Q: The target is a bacterial protein with a solute-binding protein family 3/N-terminal domain, and the design is a 68-residue minibinder.

Target sequence: MKRLTGRSATIFAAVLLIAGCDRLPRDSAGALKKIESERQVRVGVAEHEPWVRWEGDRATGLEPELIEQWAQTLGARIVWRRDSVAELVKALHRREIDVLAAGLEETTPYAPEVAASQPYLEAPDREGKKTPRVIAATQGESALLFSLDRFLGQQDEAKLSQRLHELSQPAP

Starting design: NDEEEKRELLIAGIEYTENFLRKFEEFRRRAAAADDDDEEIREEAERWAFRAEKMIFLLLDLLAYIAQ

The predicted pose of the binder on its target:
Amino acid sequence: MKRLTGRSATIFAAVLLIAGCDRLPRDSAGALKKIESERQVRVGVAEHEPWVRWEGDRATGLEPELIEQWAQTLGARIVWRRDSVAELVKALHRREIDVLAAGLEETTPYAPEVAASQPYLEAPDREGKKTPRVIAATQGESALLFSLDRFLGQQDEAKLSQRLHELSQPAP
Amino acid sequence: NDEEEKRELLIAGIEYTENFLRKFEEFRRRAAAADDDDEEIREEAERWAFRAEKMIFLLLDLLAYIAQ
Repeated sequence: MKRLTGRSATIFAAVLLIAGCDRLPRDSAGALKKIESERQVRVGVAEHEPWVRWEGDRATGLEPELIEQWAQTLGARIVWRRDSVAELVKALHRREIDVLAAGLEETTPYAPEVAASQPYLEAPDREGKKTPRVIAATQGESALLFSLDRFLGQQDEAKLSQRLHELSQPAP
Repeated sequence: NDEEEKRELLIAGIEYTENFLRKFEEFRRRAAAADDDDEEIREEAERWAFRAEKMIFLLLDLLAYIAQ
């Protein structure tokens, strides 16, 4: 019994420190302040037509259109990065990007790893079932999330559905 | 400036909550009009439970940040 007391106490203390770290105060406004001061927002996209299309050095589609409008309200230009969703989630964690757009469903497997907006649109999946769609931001950056969510909540969902339909049409 | 920044964040959090509650009320009205055994309504209710939990954690984080 006694031979394990020191090691057990050390392991127990380490577990308690790990469990307590998630409640430490953070700068919940830091990313938004940086975006506004630098007049630049970093946006990662993954190809998912008609939500996101990659055009070589910029993104087009419904979500890039929304994000461009939102960035204008901040006075910020966009720096685009295209990657897989998995790599973009890592980039969010590393604070290499501020926003991830990929036509994500609310039930994305990455939901625990990102700060997702409230659903801004119900739209068909591949099976035709309407699913709620979200745009993601860096975890712990509440001001950034609230700014994006406020903008998305101001949009007319019927107009977004119409635009999504237009973007789904074959090119002339 | 810390106090102004915290006030602005609190206002943004209130707006977030108001938007959530407005959408939830729209769901409640649809659920009240639906058949009791509507499976799509039950699935949507589970999604609302998930959204509520997320909102509670966001608000707790906000209050912790404001309190420091």

How does the binder sit?

A: Nothing here is measured; all structures and effects are predicted. On the binder's first helix, Leu9, Ala12 and Tyr16 rest against the target's helical Phe146, and Tyr16 also reaches target Gln118, in a loop. Binder Glu5 and Glu15 form salt bridges with target Lys33 and Arg150. On the second helix, Arg51 pairs with target Glu106, Leu58 meets target Leu145, and Tyr65 lies along the target's Arg26–Ser28 loop. The best design so far serves as the template for each step.

Q: Does A12G show enhanced affinity over the starting design?

A: Yes, predicted affinity is enhanced. Binder Ala12 packs against target Phe146, whereas glycine only grazes Phe146 and Arg150, and the pose shifts. Removing the methyl group may let the helix settle more comfortably. A12G enters the template.

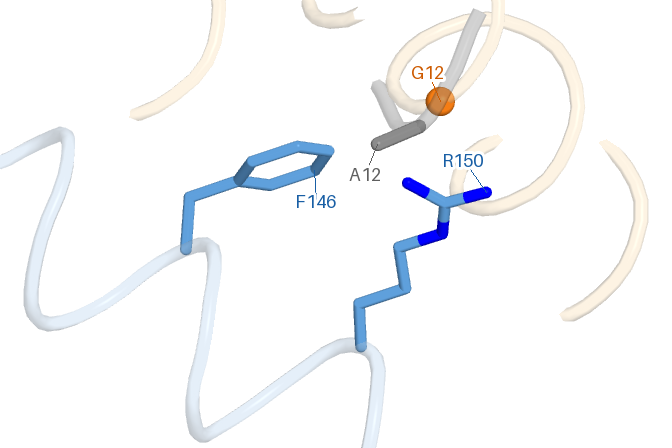
A12G near target Phe146 and Arg150, with the old side chain gray, the new one orange and target residues blue. In every panel, a dashed line is a polar contact in that particular model; a bond that most other predictions lack is treated as absent in the text.

Q: Characterise the binding outcome of F50N.

A: Predicted binding is essentially unchanged. Phe50, on the binder's second helix, merely brushes target Glu106, and asparagine makes no lasting contact, so the ring seems to contribute little. Binder Lys23 gains a salt bridge with target Glu157, but the template stays.

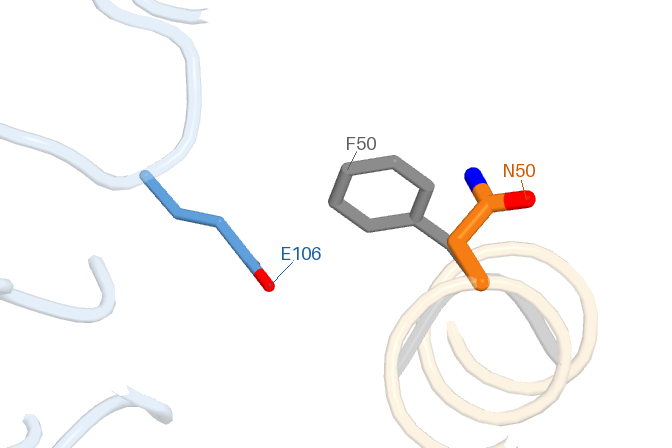
F50N beside target Glu106.

Q: Is F20Q likely to harm binding?

A: Yes, it is likely harmful. Phe20, on the binder's first helix, lies against target Gln118, which the flexible, polar glutamine hardly reaches. Lost packing may contribute, and Phe20 stays.

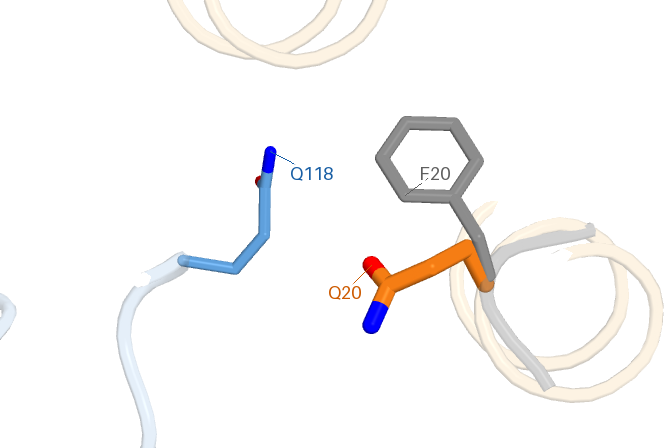
F20Q beside target Gln118.

Q: Would you expect G12S to destabilise the complex?

A: Yes, the complex is likely destabilised. Serine turns glycine's glancing contacts into packing against target Phe146 and Arg150, and hydrogen-bonds to Arg150. Yet both serine and alanine trail glycine, suggesting that room matters more here than added contact.

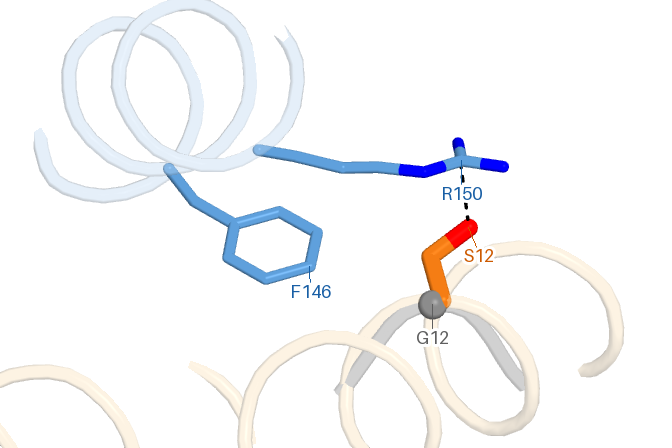
G12S beside target Phe146 and Arg150.

Q: How would you classify the effect of F20L on binding?

A: Predicted binding is decreased. Leucine packs against target Gln118 just as binder Phe20 does, so the contacts leave the drop unexplained. A flat ring may fit better than a branched chain.

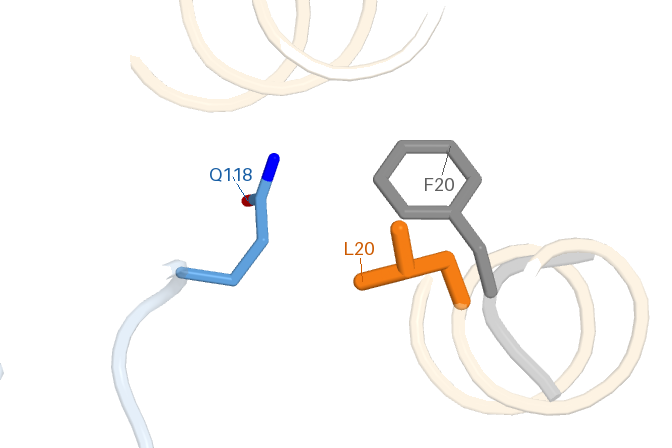
F20L beside target Gln118.

Q: Does N19Y enhance affinity over the template?

A: No, predicted affinity is greatly diminished. Asn19, on the binder's first helix, hydrogen-bonds to the backbone of target Gly153, while tyrosine finds no steady partner. Binder Tyr16 also loses its hydrogen bond to target Asp149, though binder Met55 gains packing against target Gln118. The rigid ring may be unable to replace asparagine's polar contact.

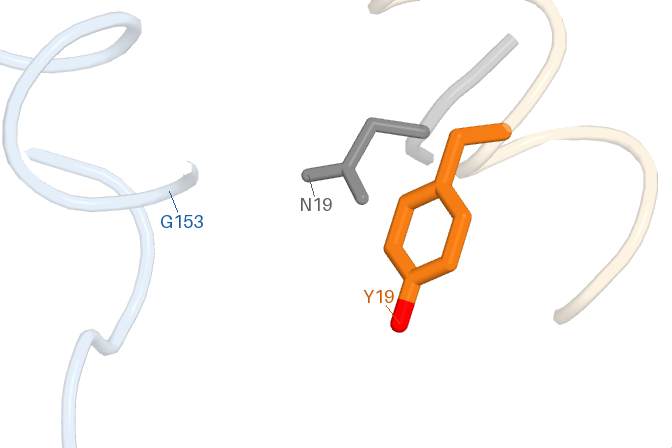
N19Y near target Gly153.

Q: What is the binding outcome of N19R?

A: Predicted binding is improved. In place of asparagine's bond to target Gly153, arginine packs against Gly153 and Gln118, hydrogen-bonds to the Pro119 backbone and forms a salt bridge with Asp149. Its reach and positive charge appear to suit this space between the target's helix and loop.

The pose shifts too. Binder Leu9 gains packing against target Ser142 and Ala143, and binder Tyr16 trades its bond to target Asp149 for a backbone hydrogen bond with Gln118. That glutamine loses its packing with binder Phe20 and its backbone bond with binder Arg51. N19R joins A12G in the template.

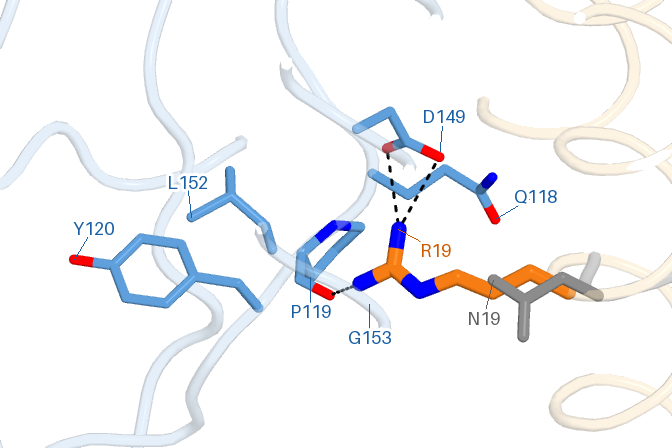
N19R among target Gln118, Pro119, Asp149 and Gly153.

Q: Is F20H likely to be harmful?

A: Yes, it is likely very harmful. Binder Phe20 now has a backbone hydrogen bond with target Gln118. Histidine both bonds to and packs against Gln118, but the pose moves. Binder Tyr16 gains contacts with target Asp149 and Gly153, while the salt bridges from binder Glu5 and Glu15 break and Leu9 leaves target Ser142. Glu5 also ends up near the like-charged target Glu36. These wider costs probably outweigh the local gains.

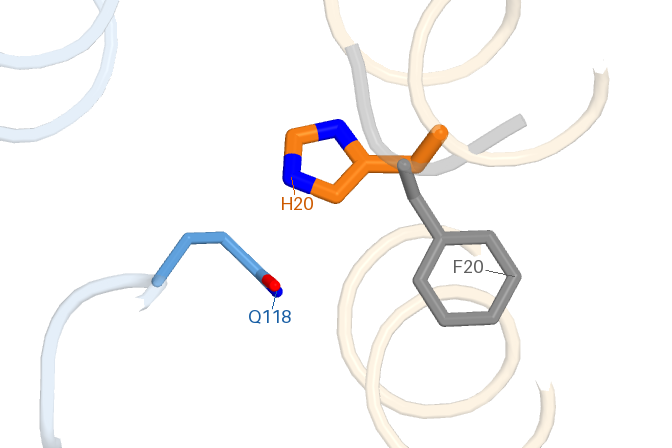
F20H beside target Gln118.

Q: Would you expect L60M to destabilise the complex?

A: No, stability likely stays about the same. Leu60, on the binder's second helix, has no steady target contact, while methionine reaches target Val15. Binder Leu62 picks up target Phe146, and binder Gln68 replaces Asp61 against target Pro25. These changes bring no clear advantage, so the template keeps Leu60.

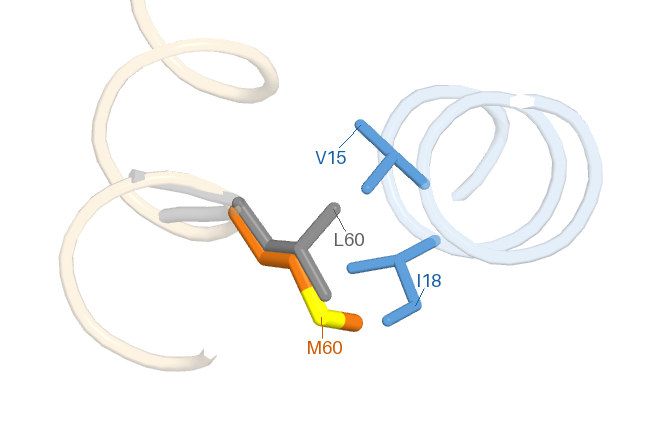
L60M near target Val15 and Ile18.

Q: Classify the effect of R19L on binding.

A: Predicted binding is decreased. Leucine only skims target Gly153 and Gln154, and cannot supply arginine's salt bridge to Asp149 or hydrogen bond to Pro119. The pose shifts, reversing the contact changes that N19R brings at binder Leu9, Tyr16, Phe20 and Arg51. This supports a role for arginine's charged tip.

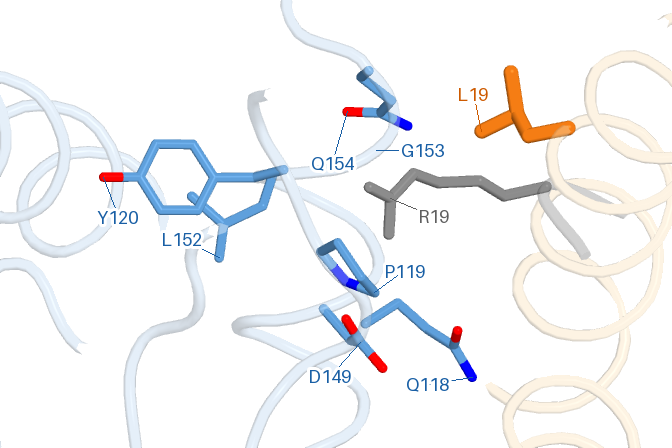
R19L near target Gln118, Pro119, Asp149, Gly153 and Gln154.

Q: Does L9I together with G12A enhance affinity?

A: No, predicted affinity is diminished. At binder position 9, isoleucine keeps target Ala143 and Phe146 but swaps Ser142 for Ala29, while Ala12 again presses on Phe146. Binder Arg19 and Phe20 lose their hydrogen bonds with the target's Gln118–Pro119 loop. The result fits the earlier preference for Gly12, but isoleucine's share cannot be separated out.

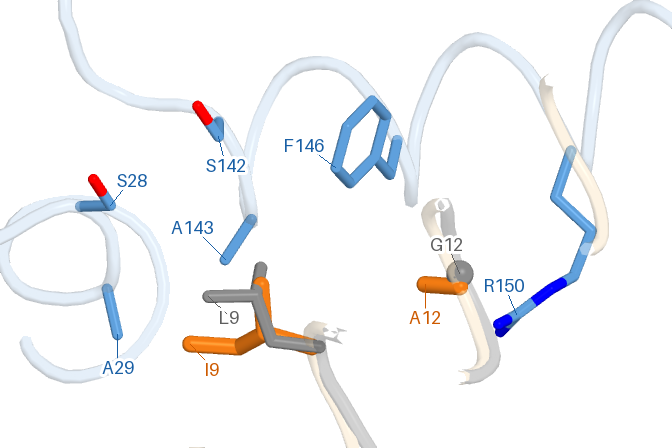
L9I and G12A near target Ala29, Ser142, Ala143 and Phe146.

Q: Characterise the outcome of Q68A.

A: Predicted binding is impaired. Gln68, at the binder's tail, lightly touches target Pro25 and Arg26, and alanine loses even that. A longer polar side chain may help beside this loop, although such faint contacts are a thin explanation.

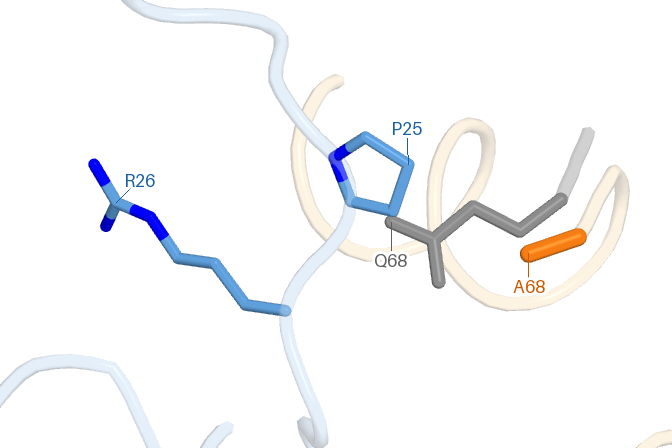
Q68A near target Pro25 and Arg26.

Q: Is F20A likely to harm binding?

A: Yes, it is likely harmful. The backbone hydrogen bond with target Gln118 survives. Elsewhere, binder Glu43 gains a salt bridge with target Lys129, and binder Asp61 leaves target Pro25. The contacts do not clearly account for the loss; Phe20's ring may help hold the binder in a suitable shape.

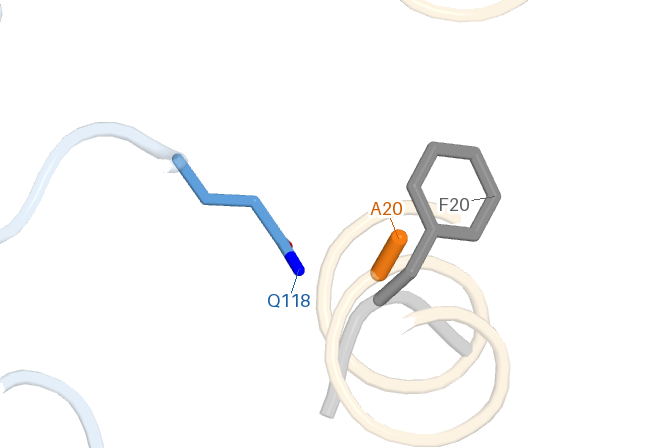
F20A beside target Gln118.

Q: Would you expect Y16T to destabilise the complex?

A: Yes, it is likely severely destabilised. Tyr16, on the binder's first helix, packs against target Gln118, Phe146 and Asp149 and shares a backbone hydrogen bond with Gln118. With threonine, no reliable binding arrangement emerges. Its short, branched side chain probably cannot span the surface that tyrosine covers.

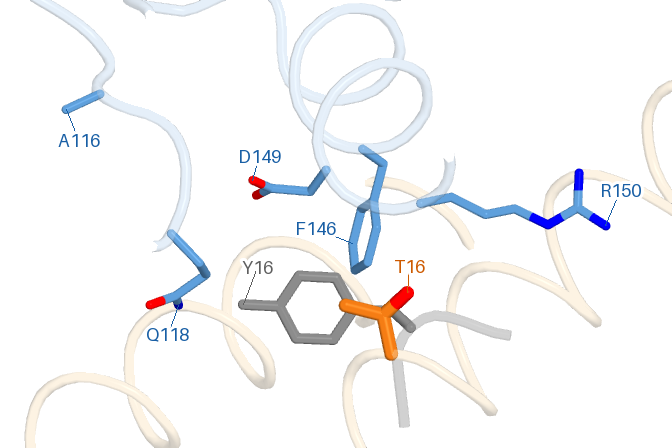
Y16T near target Gln118, Phe146 and Asp149.

Q: How would you classify the combined effect of R51E and L58Y?

A: Predicted binding is sharply decreased, and the binder's placement becomes uncertain. In the template's second helix, Arg51 forms a salt bridge with target Glu106 and Leu58 nestles against target Leu145. Glutamate could repel Glu106, and tyrosine could crowd the site at Leu145. Either or both may be responsible.

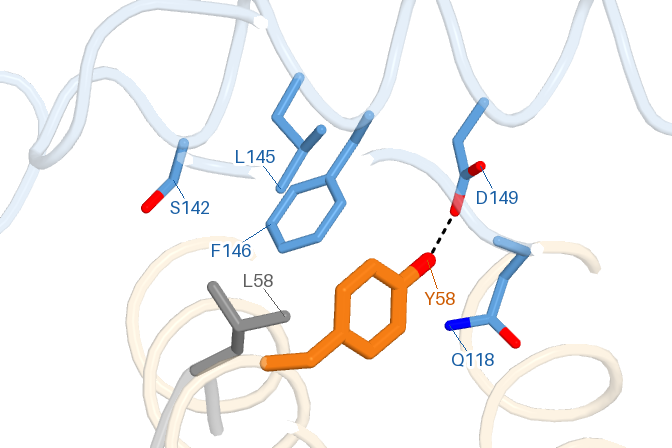
L58Y near target Ser142, Leu145 and Phe146.

Q: Does E15V together with F50V enhance affinity over the template?

A: Yes, predicted affinity is enhanced. At binder position 15, valine replaces the salt bridge to target Arg150 with packing. At position 50, it gives up faint contacts with target Glu106 and Ala111. Binder Arg19 gains a hydrogen bond to the target Asp149 backbone but stops packing against Gln118, while binder Asp61 and Tyr65 lose a contact with target Pro25 and a bond to Asp27, respectively.

An exposed salt bridge competes with water, so packing may serve as well, but neither mutation appears alone and the credit cannot be assigned. Both enter the template.

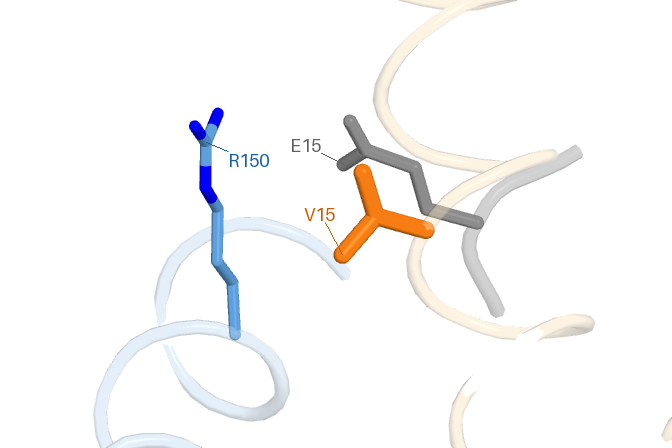
E15V beside target Arg150.

Q: Which design is best overall?

A: The one carrying A12G, E15V, N19R and F50V. It is predicted to bind far better than the start, with a confidently modelled interface.

Final design: NDEEEKRELLIGGIVYTERFLRKFEEFRRRAAAADDDDEEIREEAERWAVRAEKMIFLLLDLLAYIAQ

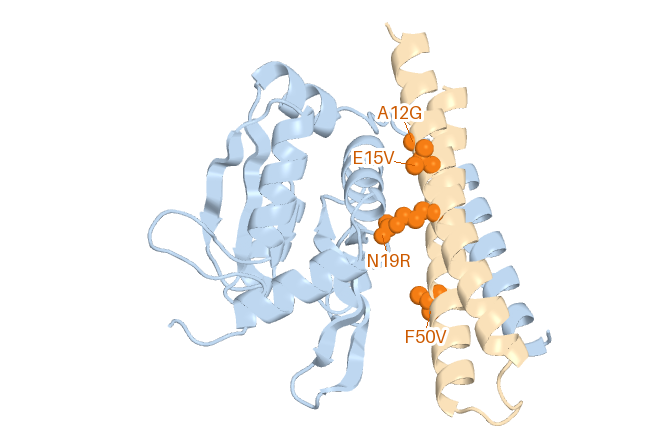
The whole final complex, with the target pale blue, the binder pale orange and side chains that differ from the start as orange spheres.

Q: What does this target want from a binder?

A: The predictions favor a first helix fitted against the target's Phe146 helix and Gln118 loop. On the binder, that means a large aromatic Tyr16 spanning the two, a long, positive Arg19 reaching target Asp149 and Pro119, and Gly12 leaving room beside target Phe146. Leu9 adds hydrophobic packing, and Phe20 beats every replacement tried, for reasons the contacts only partly reveal.

On the second helix, they favor keeping positive Arg51 opposite target Glu106 and aliphatic Leu58 against target Leu145, though these are only changed together. Polar Gln68 is preferred at the tail. Val15 against target Arg150 is supported only alongside Val50, and positions 50 and 60 look tolerant.

The predictions argue against alanine or serine at binder position 12, threonine at 16, tyrosine or leucine at 19, replacing Phe20, trimming Gln68, and pairing R51E with L58Y. Added contacts, as Ser12 and His20 show, do not guarantee better predicted binding.